# Substitutions in an antibody Fv against a Paenibacillus DUF1878 protein

A tryptophan on a helix of the target, a DUF1878 family protein from Paenibacillus, marks a site that mixes nonpolar side chains with lysines and glutamines. All structures and binding outcomes here are computed predictions, not measurements.

Target: MIILTESLEEKVQRLELYVSLLRQITLEPEQYRLWDWIIANGLNEKQFNEIKNVLKKYVMSLKQETNIPTFDDISTELIQVLSPNEYIANPRGVFQLLRNAVKMAPYQSLQYYLNHTQE

Starting Fv: VH: QVQLVQSGAEVKKPGSSVKVSCKASGGTLLGYAVHWVRQAPGQGLEWMGEITAFFDLTDYNQRFKGRVTITADESTSTAYMELSSLRSEDTAVYYCARTELLNGRNIVAIWGQGTLVTVSS VL: DIVMTQTPLSLSVTPGQPASISCRSSQSLLYANAYTTLHWYLQKPGQSPQLLIYEASNRFSGVPDRFSGSGSGTDFTLKISRVEAEDVGVYYCMQSLLGRLTFGQGTKLEIK

Backbone model:
């Protein structure tokens, strides 16, 4: 297993991101629990942007009547993004991510995946 | 408490465009969905679209067929709605509305005062 | 699109009497077996819409307790136990199931 070395530029980008996220958390702590989770797990700017892209993709997919993606679909993609962090790159970590995400307006519809109920 | 203040009334010719602004005062638009809803004289409410700016997430009512563009400026806490190729039936009051977190869910709760756009030849 | 149908479209009520407004959706508004995506708004003459009831039955802050909402699935009701002069306006139900909002036609409430 290779742990990627973070360059100085990447570290600065990550810290600048964290400052921006902390400002939002300070203003609206219950809404921005996902940002706190991202900071607490040391996720970098690339992972932050990829998480947003995956969540956006599935929010838009849920607006369609057919071909609705499953929990396994979103879980597989998020686990890929969360790797190489073995502590959270698993279904439990995905569940924590989604529980925090649904508190924000753009991601509320992802509640669909937290209940796993399909009729 | 947060208030949404919209730009003033406009009179436009058919075929032109209008851009309505919606500024948050005493709060922020960051991370909240901002919806645009219009009301023709004596008529009901029609949803036009939404934006959540920091998340780069927009959605539009297909009935407008790409005539609507919704944007936001995070630095000024202002959302914009631009409607192009104006027709007389676009004469309406245009509202912006922001969500509020209520019992852990995002509910459309805060409305601007409305902007009258009159399209006449 | 989810179609929202209100009945009646017009009400004329003597002050102090009750009023009831029905809203029916073309599909269930229960999202993910978790929450109901039906809300009620009042637009008083010359004003913007204002939230009354969210998620079928929760009163928004500052809304008098004479307003109540009930229902589930596709059938919803807004009740006013004792209509007052300040309640005049147009009442709308609105669904937010997948974030693409649709409104009922509105119910105009007037005082006799």
């Amino acid at each position: 297993m290779i742990i990627l070395t973070e360059s100085l530029e990447e570290k600065v980008q990550r810290l600048e991101l964290y400052v921006s996220l902390l400002r939002q958390i300070t203003l609206e702590p219950e809404q921005y629990r996902l940002w706190d989770w991202i900071i607490a797990n040391g996720l970098n700017e690339k992972q932050f942007n990829e998480i947003k892209n995956v969540l956006k993709k599935y929010v838009m997919s849920l607006k369609q009547e057919t071909n609705i993606p499953t929990f396994d679909d979103i879980s597989t993609e998020l686990i890929q993004v969360l790797s190489p962090n073995e502590y959270i790159a698993n279904p439990r970590g995905v569940f924590q991510l989604l529980r925090n995400a649904v508190k924000m307006a753009p991601y509320q519809s992802l509640q669909y995946y937290l209940n796993h109920t399909q009729e | 408490q947060v208030q949404l203040v919209q730009s003033g009334a406009e009179v436009k010719k058919p075929g032109s465009s209008v851009k309505v602004s919606c500024k948050a005062s005493g709060g922020t638009l960051l991370g909240y969905a901002v919806h645009w809803v219009r009301q023709a004289p004596g008529q009901g409410l029609e949803w036009m679209g939404e934006i959540t700016a920091f998340f780069d997430l927009t959605d539009y009512n297909q009935r407008f067929k790409g005539r609507v563009t919704i944007t936001a400026d995070e630095s000024t806490s202002t959302a914009y709605m631009e409607l192009s190729s104006l027709r007389s039936e676009d004469t309406a009051v245009y509202y912006c509305a922001r969500t509020e977190l209520l019992n852990g869910r995002n509910i459309v709760a805060i409305w601007g005062q409305g902007t009258l756009v009159t399209v006449s030849s | 699109d989810i179609v929202m149908t209100q009945t009646p479209l017009s009400l004329s009520v003597t002050p102090g009497q009750p009023a009831s407004i029905s809203c029916r959706s073309s599909q269930s508004l229960l999202y993910a077996n978790a929450y109901t995506t039906l809300h009620w708004y009042l637009q008083k003459p010359g004003q913007s819409p204002q939230l009354l009831i969210y998620e079928a039955s929760n009163r928004f802050s500052g809304v008098p307790d004479r307003f109540s909402g009930s229902g589930s699935g596709t059938d919803f009701t807004l009740k006013i136990s004792r209509v007052e002069a300040e309640d005049v306006g147009v009442y709308y139900c609105m669904q937010s199931l997948l974030g693409r909002l649709t409104f009922g036609q509105g119910t105009k409430l007037e005082i006799k």

Binder residues are labelled VH or VL, and all others belong to the target. Numbering is sequential along each chain.

## Step 1: VH Leu57 to Phe

VH Leu57, in CDR-H2, only grazes target Lys56 and Pro106. The Phe variant is predicted to bind more strongly than the starting design and is carried forward. The ring rests against Lys56, Val59, Met60 and Pro106, probably filling space that leucine leaves open. VH Asp56 also gains a salt bridge to Lys52 and VH Asn106 a hydrogen bond to the Lys103 backbone, while VH Leu30 loses its backbone bond to target Tyr32.

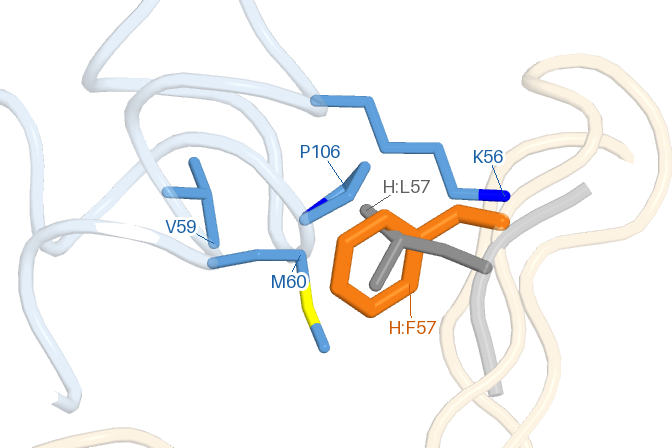
VH Leu57 (gray) to Phe (orange), with target Lys56, Val59, Met60 and Pro106 (blue). Only one of the repeated predictions is pictured each time, with dashes for its possible hydrogen bonds; the text follows the consensus of the predictions, so the two can differ.

## Step 2: VH Phe54 to Leu

VH Phe54, in CDR-H2, nestles among Ser20, Leu21, Gln24, Trp35 and Phe48, and its backbone hydrogen-bonds to Lys52. In prediction, the Leu variant looks like a worse binder than the best design so far and is dropped. Leucine retains only Trp35, suggesting that it is too small to span this pocket.

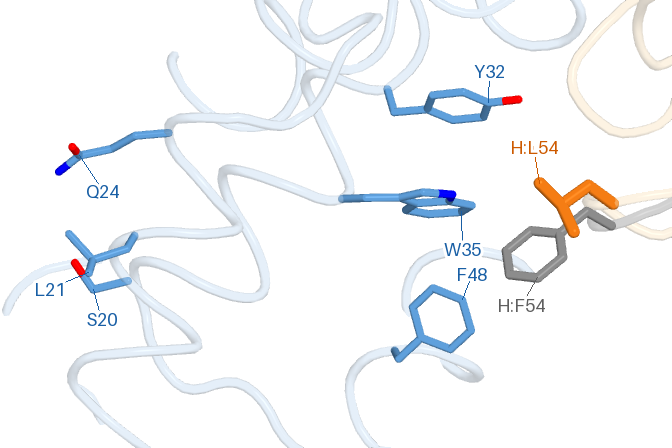
VH Phe54 to Leu, with target Leu21, Gln24, Trp35 and Phe48.

## Step 3: VH Thr28 to Val, VH Asp59 to Ser, VH Arg105 to Lys, VL Tyr31 to Gly

VH Thr28 brushes Leu27, VH Asp59 contacts Met60 and pairs with Lys63, VH Arg105 lies against Gln108, and VL Tyr31 hydrogen-bonds to the Ser109 backbone. The variant is predicted to associate far less readily than the best design so far and is discarded. VH Ser59 cannot form the salt bridge, although VH Glu50 takes it up. VL Gly31 loses Ser109, and contacts with Gln108 thin out. No single substitution can be blamed.

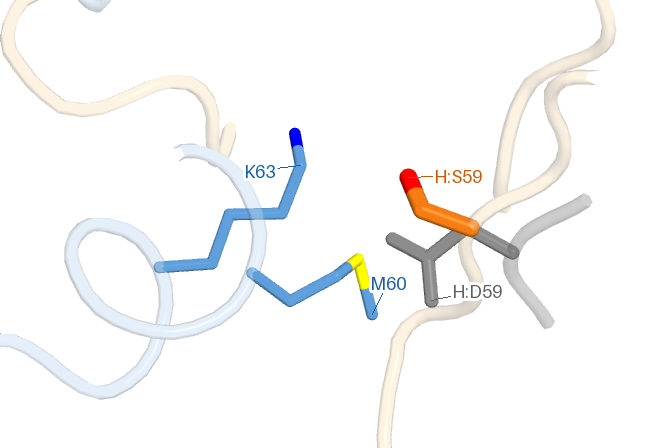
VH Asp59 to Ser, with target Met60 and Lys63.

## Step 4: VH Asn106 to Leu

VH Asn106, in CDR-H3, sits against Ala105 and hydrogen-bonds to Gln31, Gln108 and the Lys103 backbone. Predicted affinity falls far below that of the best design so far, so Asn stays. Leucine touches Met104, Ala105 and Gln108 without hydrogen bonding, and VL Tyr35 loses its hold on Gln108. Nonpolar contact apparently cannot replace the bonds of the amide.

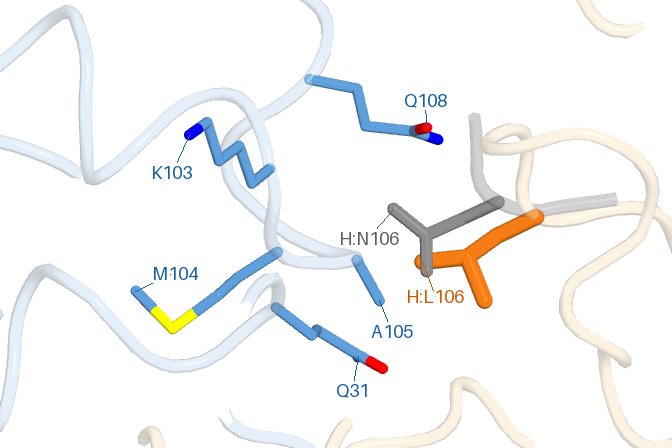
VH Asn106 to Leu, with target Gln31, Lys103, Ala105 and Gln108.

## Step 5: VL Tyr31 to Glu

VL Tyr31, in CDR-L1, leans on Ser109 and bonds to its backbone. The variant is predicted to bind about as strongly as the best design so far and is not adopted. Glutamate only skims Gln108 and Ser109, VL Tyr35 again loses Gln108, and VH Leu30 regains its bond to target Tyr32. These VL contacts seem dispensable or readily offset.

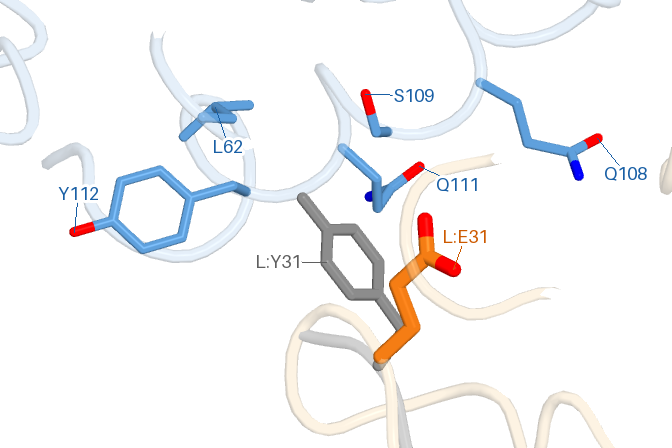
VL Tyr31 to Glu, with target Gln108, Ser109 and Tyr112.

## Step 6: VH Leu30 to Ile

VH Leu30, in CDR-H1, lies against Gln24. As modelled, the Ile variant looks like a better binder than the best design so far and replaces it. Isoleucine makes only glancing contact with target Tyr32, so the contacts do not explain the gain.

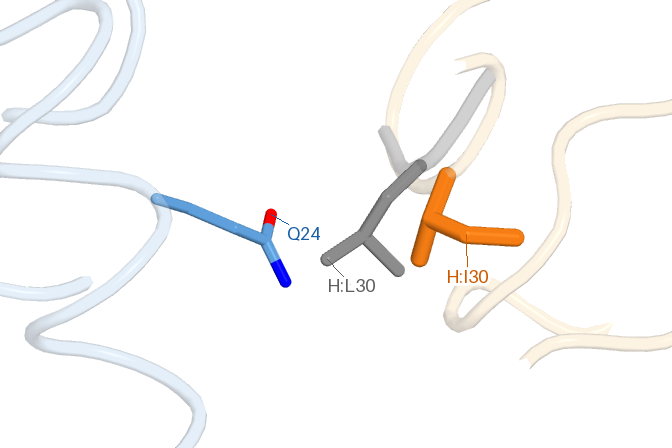
VH Leu30 to Ile, with target Gln24.

## Step 7: VH Tyr32 to His

VH Tyr32, in CDR-H1, lightly contacts target Glu28, Gln31 and Tyr32. The variant is expected to associate about as readily as the best design so far and is set aside. Histidine hydrogen-bonds to Glu28, but that may merely repay the cost of displacing water.

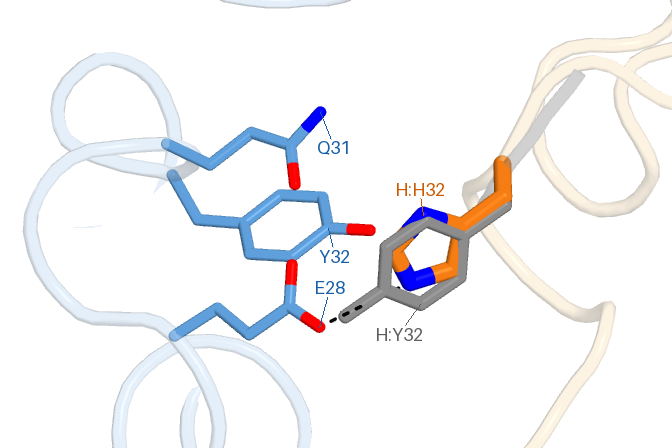
VH Tyr32 to His, with target Glu28, Gln31 and Tyr32.

## Step 8: VH Phe54 to Met, VH Asp59 to Gln, VL Gln27 to Asn, VL Arg100 to Tyr

VH Phe54 fills the Trp35 pocket and VH Asp59 pairs with Lys63. VL Gln27 has no lasting contact, and VL Arg100 holds a like charge against Lys63. Computed affinity is sharply down from the best design so far, and none of the substitutions is kept. VH Met54 reaches target Gln24, Tyr32 and Trp35 but loses Ser20, Leu21 and Phe48. VH Gln59 trades the salt bridge for a hydrogen bond, and VL Tyr100 hardly reaches Lys63. Poorer pocket filling would agree with step 2, but is not isolated here.

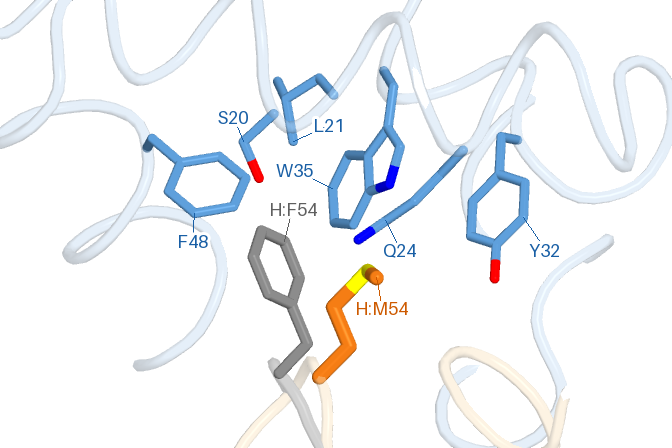
VH Phe54 to Met, with target Gln24, Tyr32, Trp35 and Phe48.

## Step 9: VH Tyr32 to His, VH Phe55 to Val, VH Thr99 to Leu, VL Ser96 to Asp

VH Phe55, in CDR-H2, covers target Tyr32, Trp35, Met104, Pro106 and Tyr107. VH Tyr32 sits loosely by Glu28, VH Thr99 grazes Ala105, and VL Ser96 makes no stable contact. The variant is predicted to bind more strongly than the best design so far, and all four substitutions are carried forward.

VH Val55 meets Trp35, Lys52 and Tyr107, VH His32 bonds to Glu28, and VH Ile30 settles against Gln24. VH Leu99 and VL Asp96 add no contacts, while hydrogen bonds to Lys52, Gln31 and Gln108 are lost elsewhere. Histidine alone is neutral in step 7, so the gain probably involves another substitution or the combination.

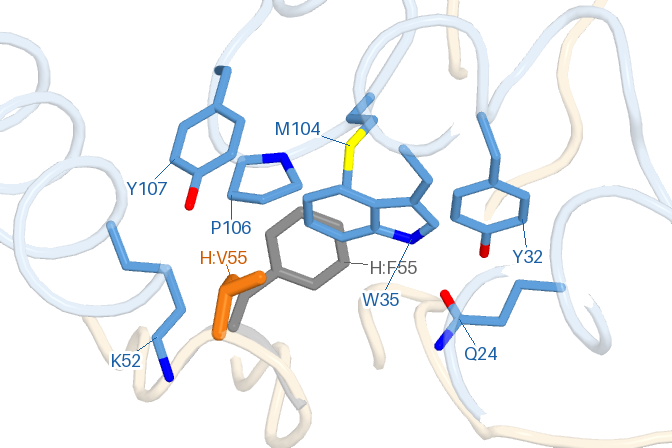
VH Phe55 to Val, with target Trp35, Lys52, Met104, Pro106 and Tyr107.

## Step 10: VL Asn33 to Ser

VL Asn33, in CDR-L1, just reaches Asn115. In prediction, the Ser variant looks neither better nor worse than the best design so far and is not kept. Serine has no persistent contact, suggesting that the original touch contributes little.

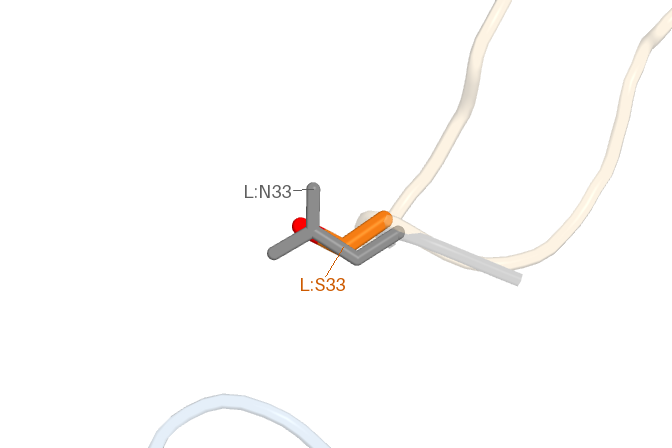
VL Asn33 to Ser, with no target residue near enough to draw.

## Step 11: VL Asn33 to Leu

The same VL Asn33, at the edge of the interface by Asn115, becomes nonpolar. The variant is predicted to associate about as readily as the best design so far, which stands. Leucine finds no stable partner, although VH Asn106 regains its bond to Gln31. The position seems too peripheral for polarity to matter.

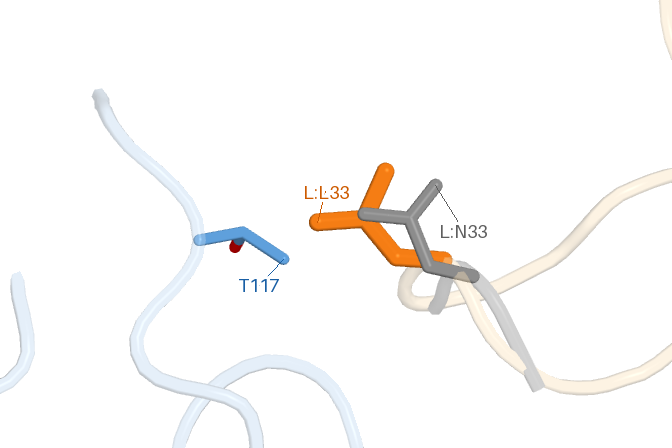
VL Asn33 to Leu, with target Thr117.

## Step 12: VH Phe54 to Asp

VH Phe54 still contacts Ser20, Leu21, Gln24, Trp35 and Phe48. Predicted affinity drops far below that of the best design so far, and Phe stays. Aspartate hydrogen-bonds to target Tyr32 but gives up the pocket contacts. VH Ile30 also loses Gln24, VH Asp56 its Lys52 salt bridge, and VH Leu101 its contact with Gln31. A short, charged side chain probably suits this largely nonpolar pocket poorly.

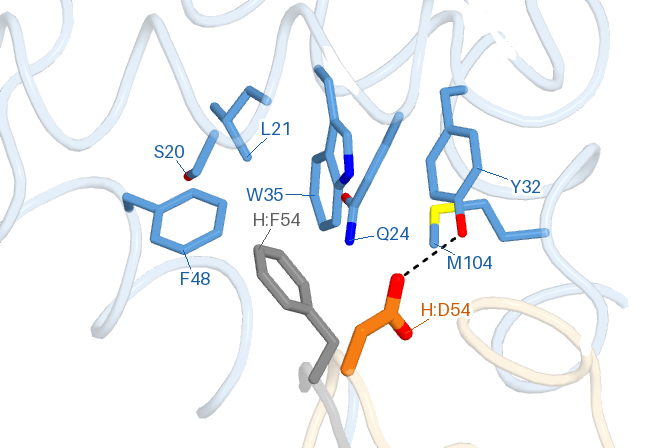
VH Phe54 to Asp, with target Leu21, Tyr32, Trp35 and Phe48.

## Step 13: VH Phe57 to Leu, VH Leu99 to Ala, VH Asn106 to Leu, VL Tyr31 to Phe

VH Phe57 covers Lys56, Val59, Met60 and Pro106, and VH Leu99 brushes Ala105. VH Asn106 and VL Tyr31 bond to the backbones of Lys103 and Ser109, respectively. The variant is predicted to bind far less strongly than the best design so far and is discarded. Both of those bonds vanish, VH Leu57 misses Met60, and VH Ala99 loses Ala105. Steps 1 and 4 make VH positions 57 and 106 the likely contributors, though their shares are unknown.

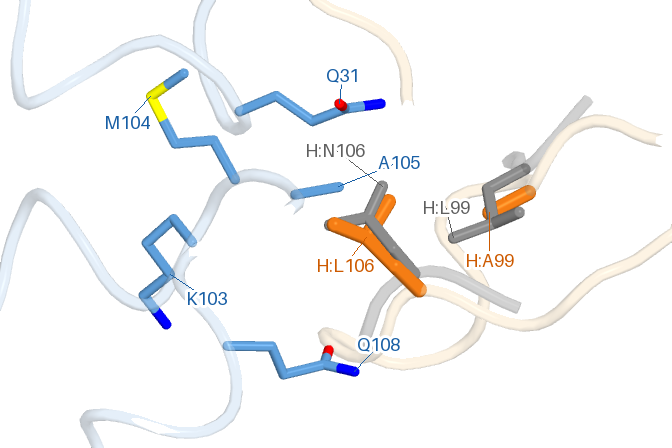
VH Asn106 to Leu and VH Leu99 to Ala, with target Lys103, Met104, Ala105 and Gln108.

## Step 14: VL Leu97 to Ile

VL Leu97, in CDR-L3, has no sustained contact with the target. The modelled variant looks no better or worse than the best design so far and is not adopted. Isoleucine also stays clear, which probably explains the indifference.

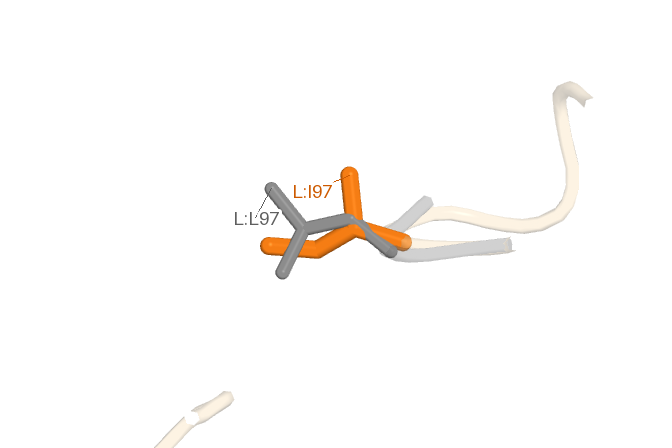
VL Leu97 to Ile, with no target residue near enough to draw.

## Final design

The best design overall comes from step 9 and is predicted to bind far better than the starting Fv, with a confidently modelled interface. It carries VH Ile30, VH His32, VH Val55, VH Phe57, VH Leu99 and VL Asp96.

Final Fv: VH: QVQLVQSGAEVKKPGSSVKVSCKASGGTLIGHAVHWVRQAPGQGLEWMGEITAFVDFTDYNQRFKGRVTITADESTSTAYMELSSLRSEDTAVYYCARLELLNGRNIVAIWGQGTLVTVSS VL: DIVMTQTPLSLSVTPGQPASISCRSSQSLLYANAYTTLHWYLQKPGQSPQLLIYEASNRFSGVPDRFSGSGSGTDFTLKISRVEAEDVGVYYCMQDLLGRLTFGQGTKLEIK

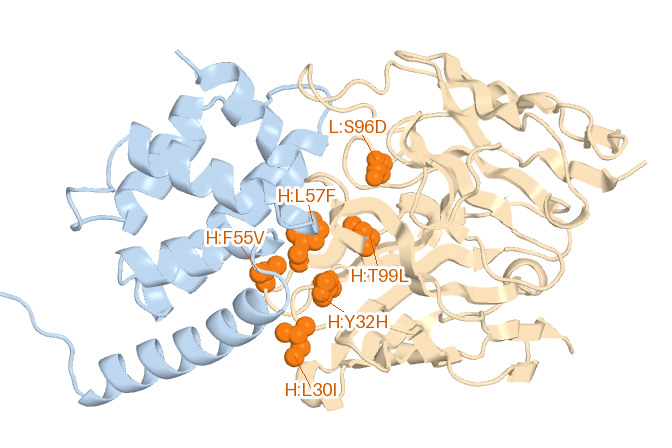
The final complex, with the target pale blue, the binder pale orange and the side chains that differ from the start as orange spheres.

## What the target wants

The predictions favor an interface carried mainly by VH. They call for phenylalanine at VH 54 in the Trp35 and Phe48 pocket, phenylalanine at VH 57 over Val59 and Met60, and asparagine at VH 106 bonding to the Lys103 backbone. They also prefer isoleucine to leucine at VH 30 and accommodate valine at VH 55. VH Asp56 and VH Asp59 complement Lys52 and Lys63, although neither is tested alone.

VL 31, VL 33 and VL 97 tolerate the single substitutions tried, without predicted gain. The changes to avoid are a smaller or charged side chain at VH 54 and a nonpolar replacement for the amide at VH 106.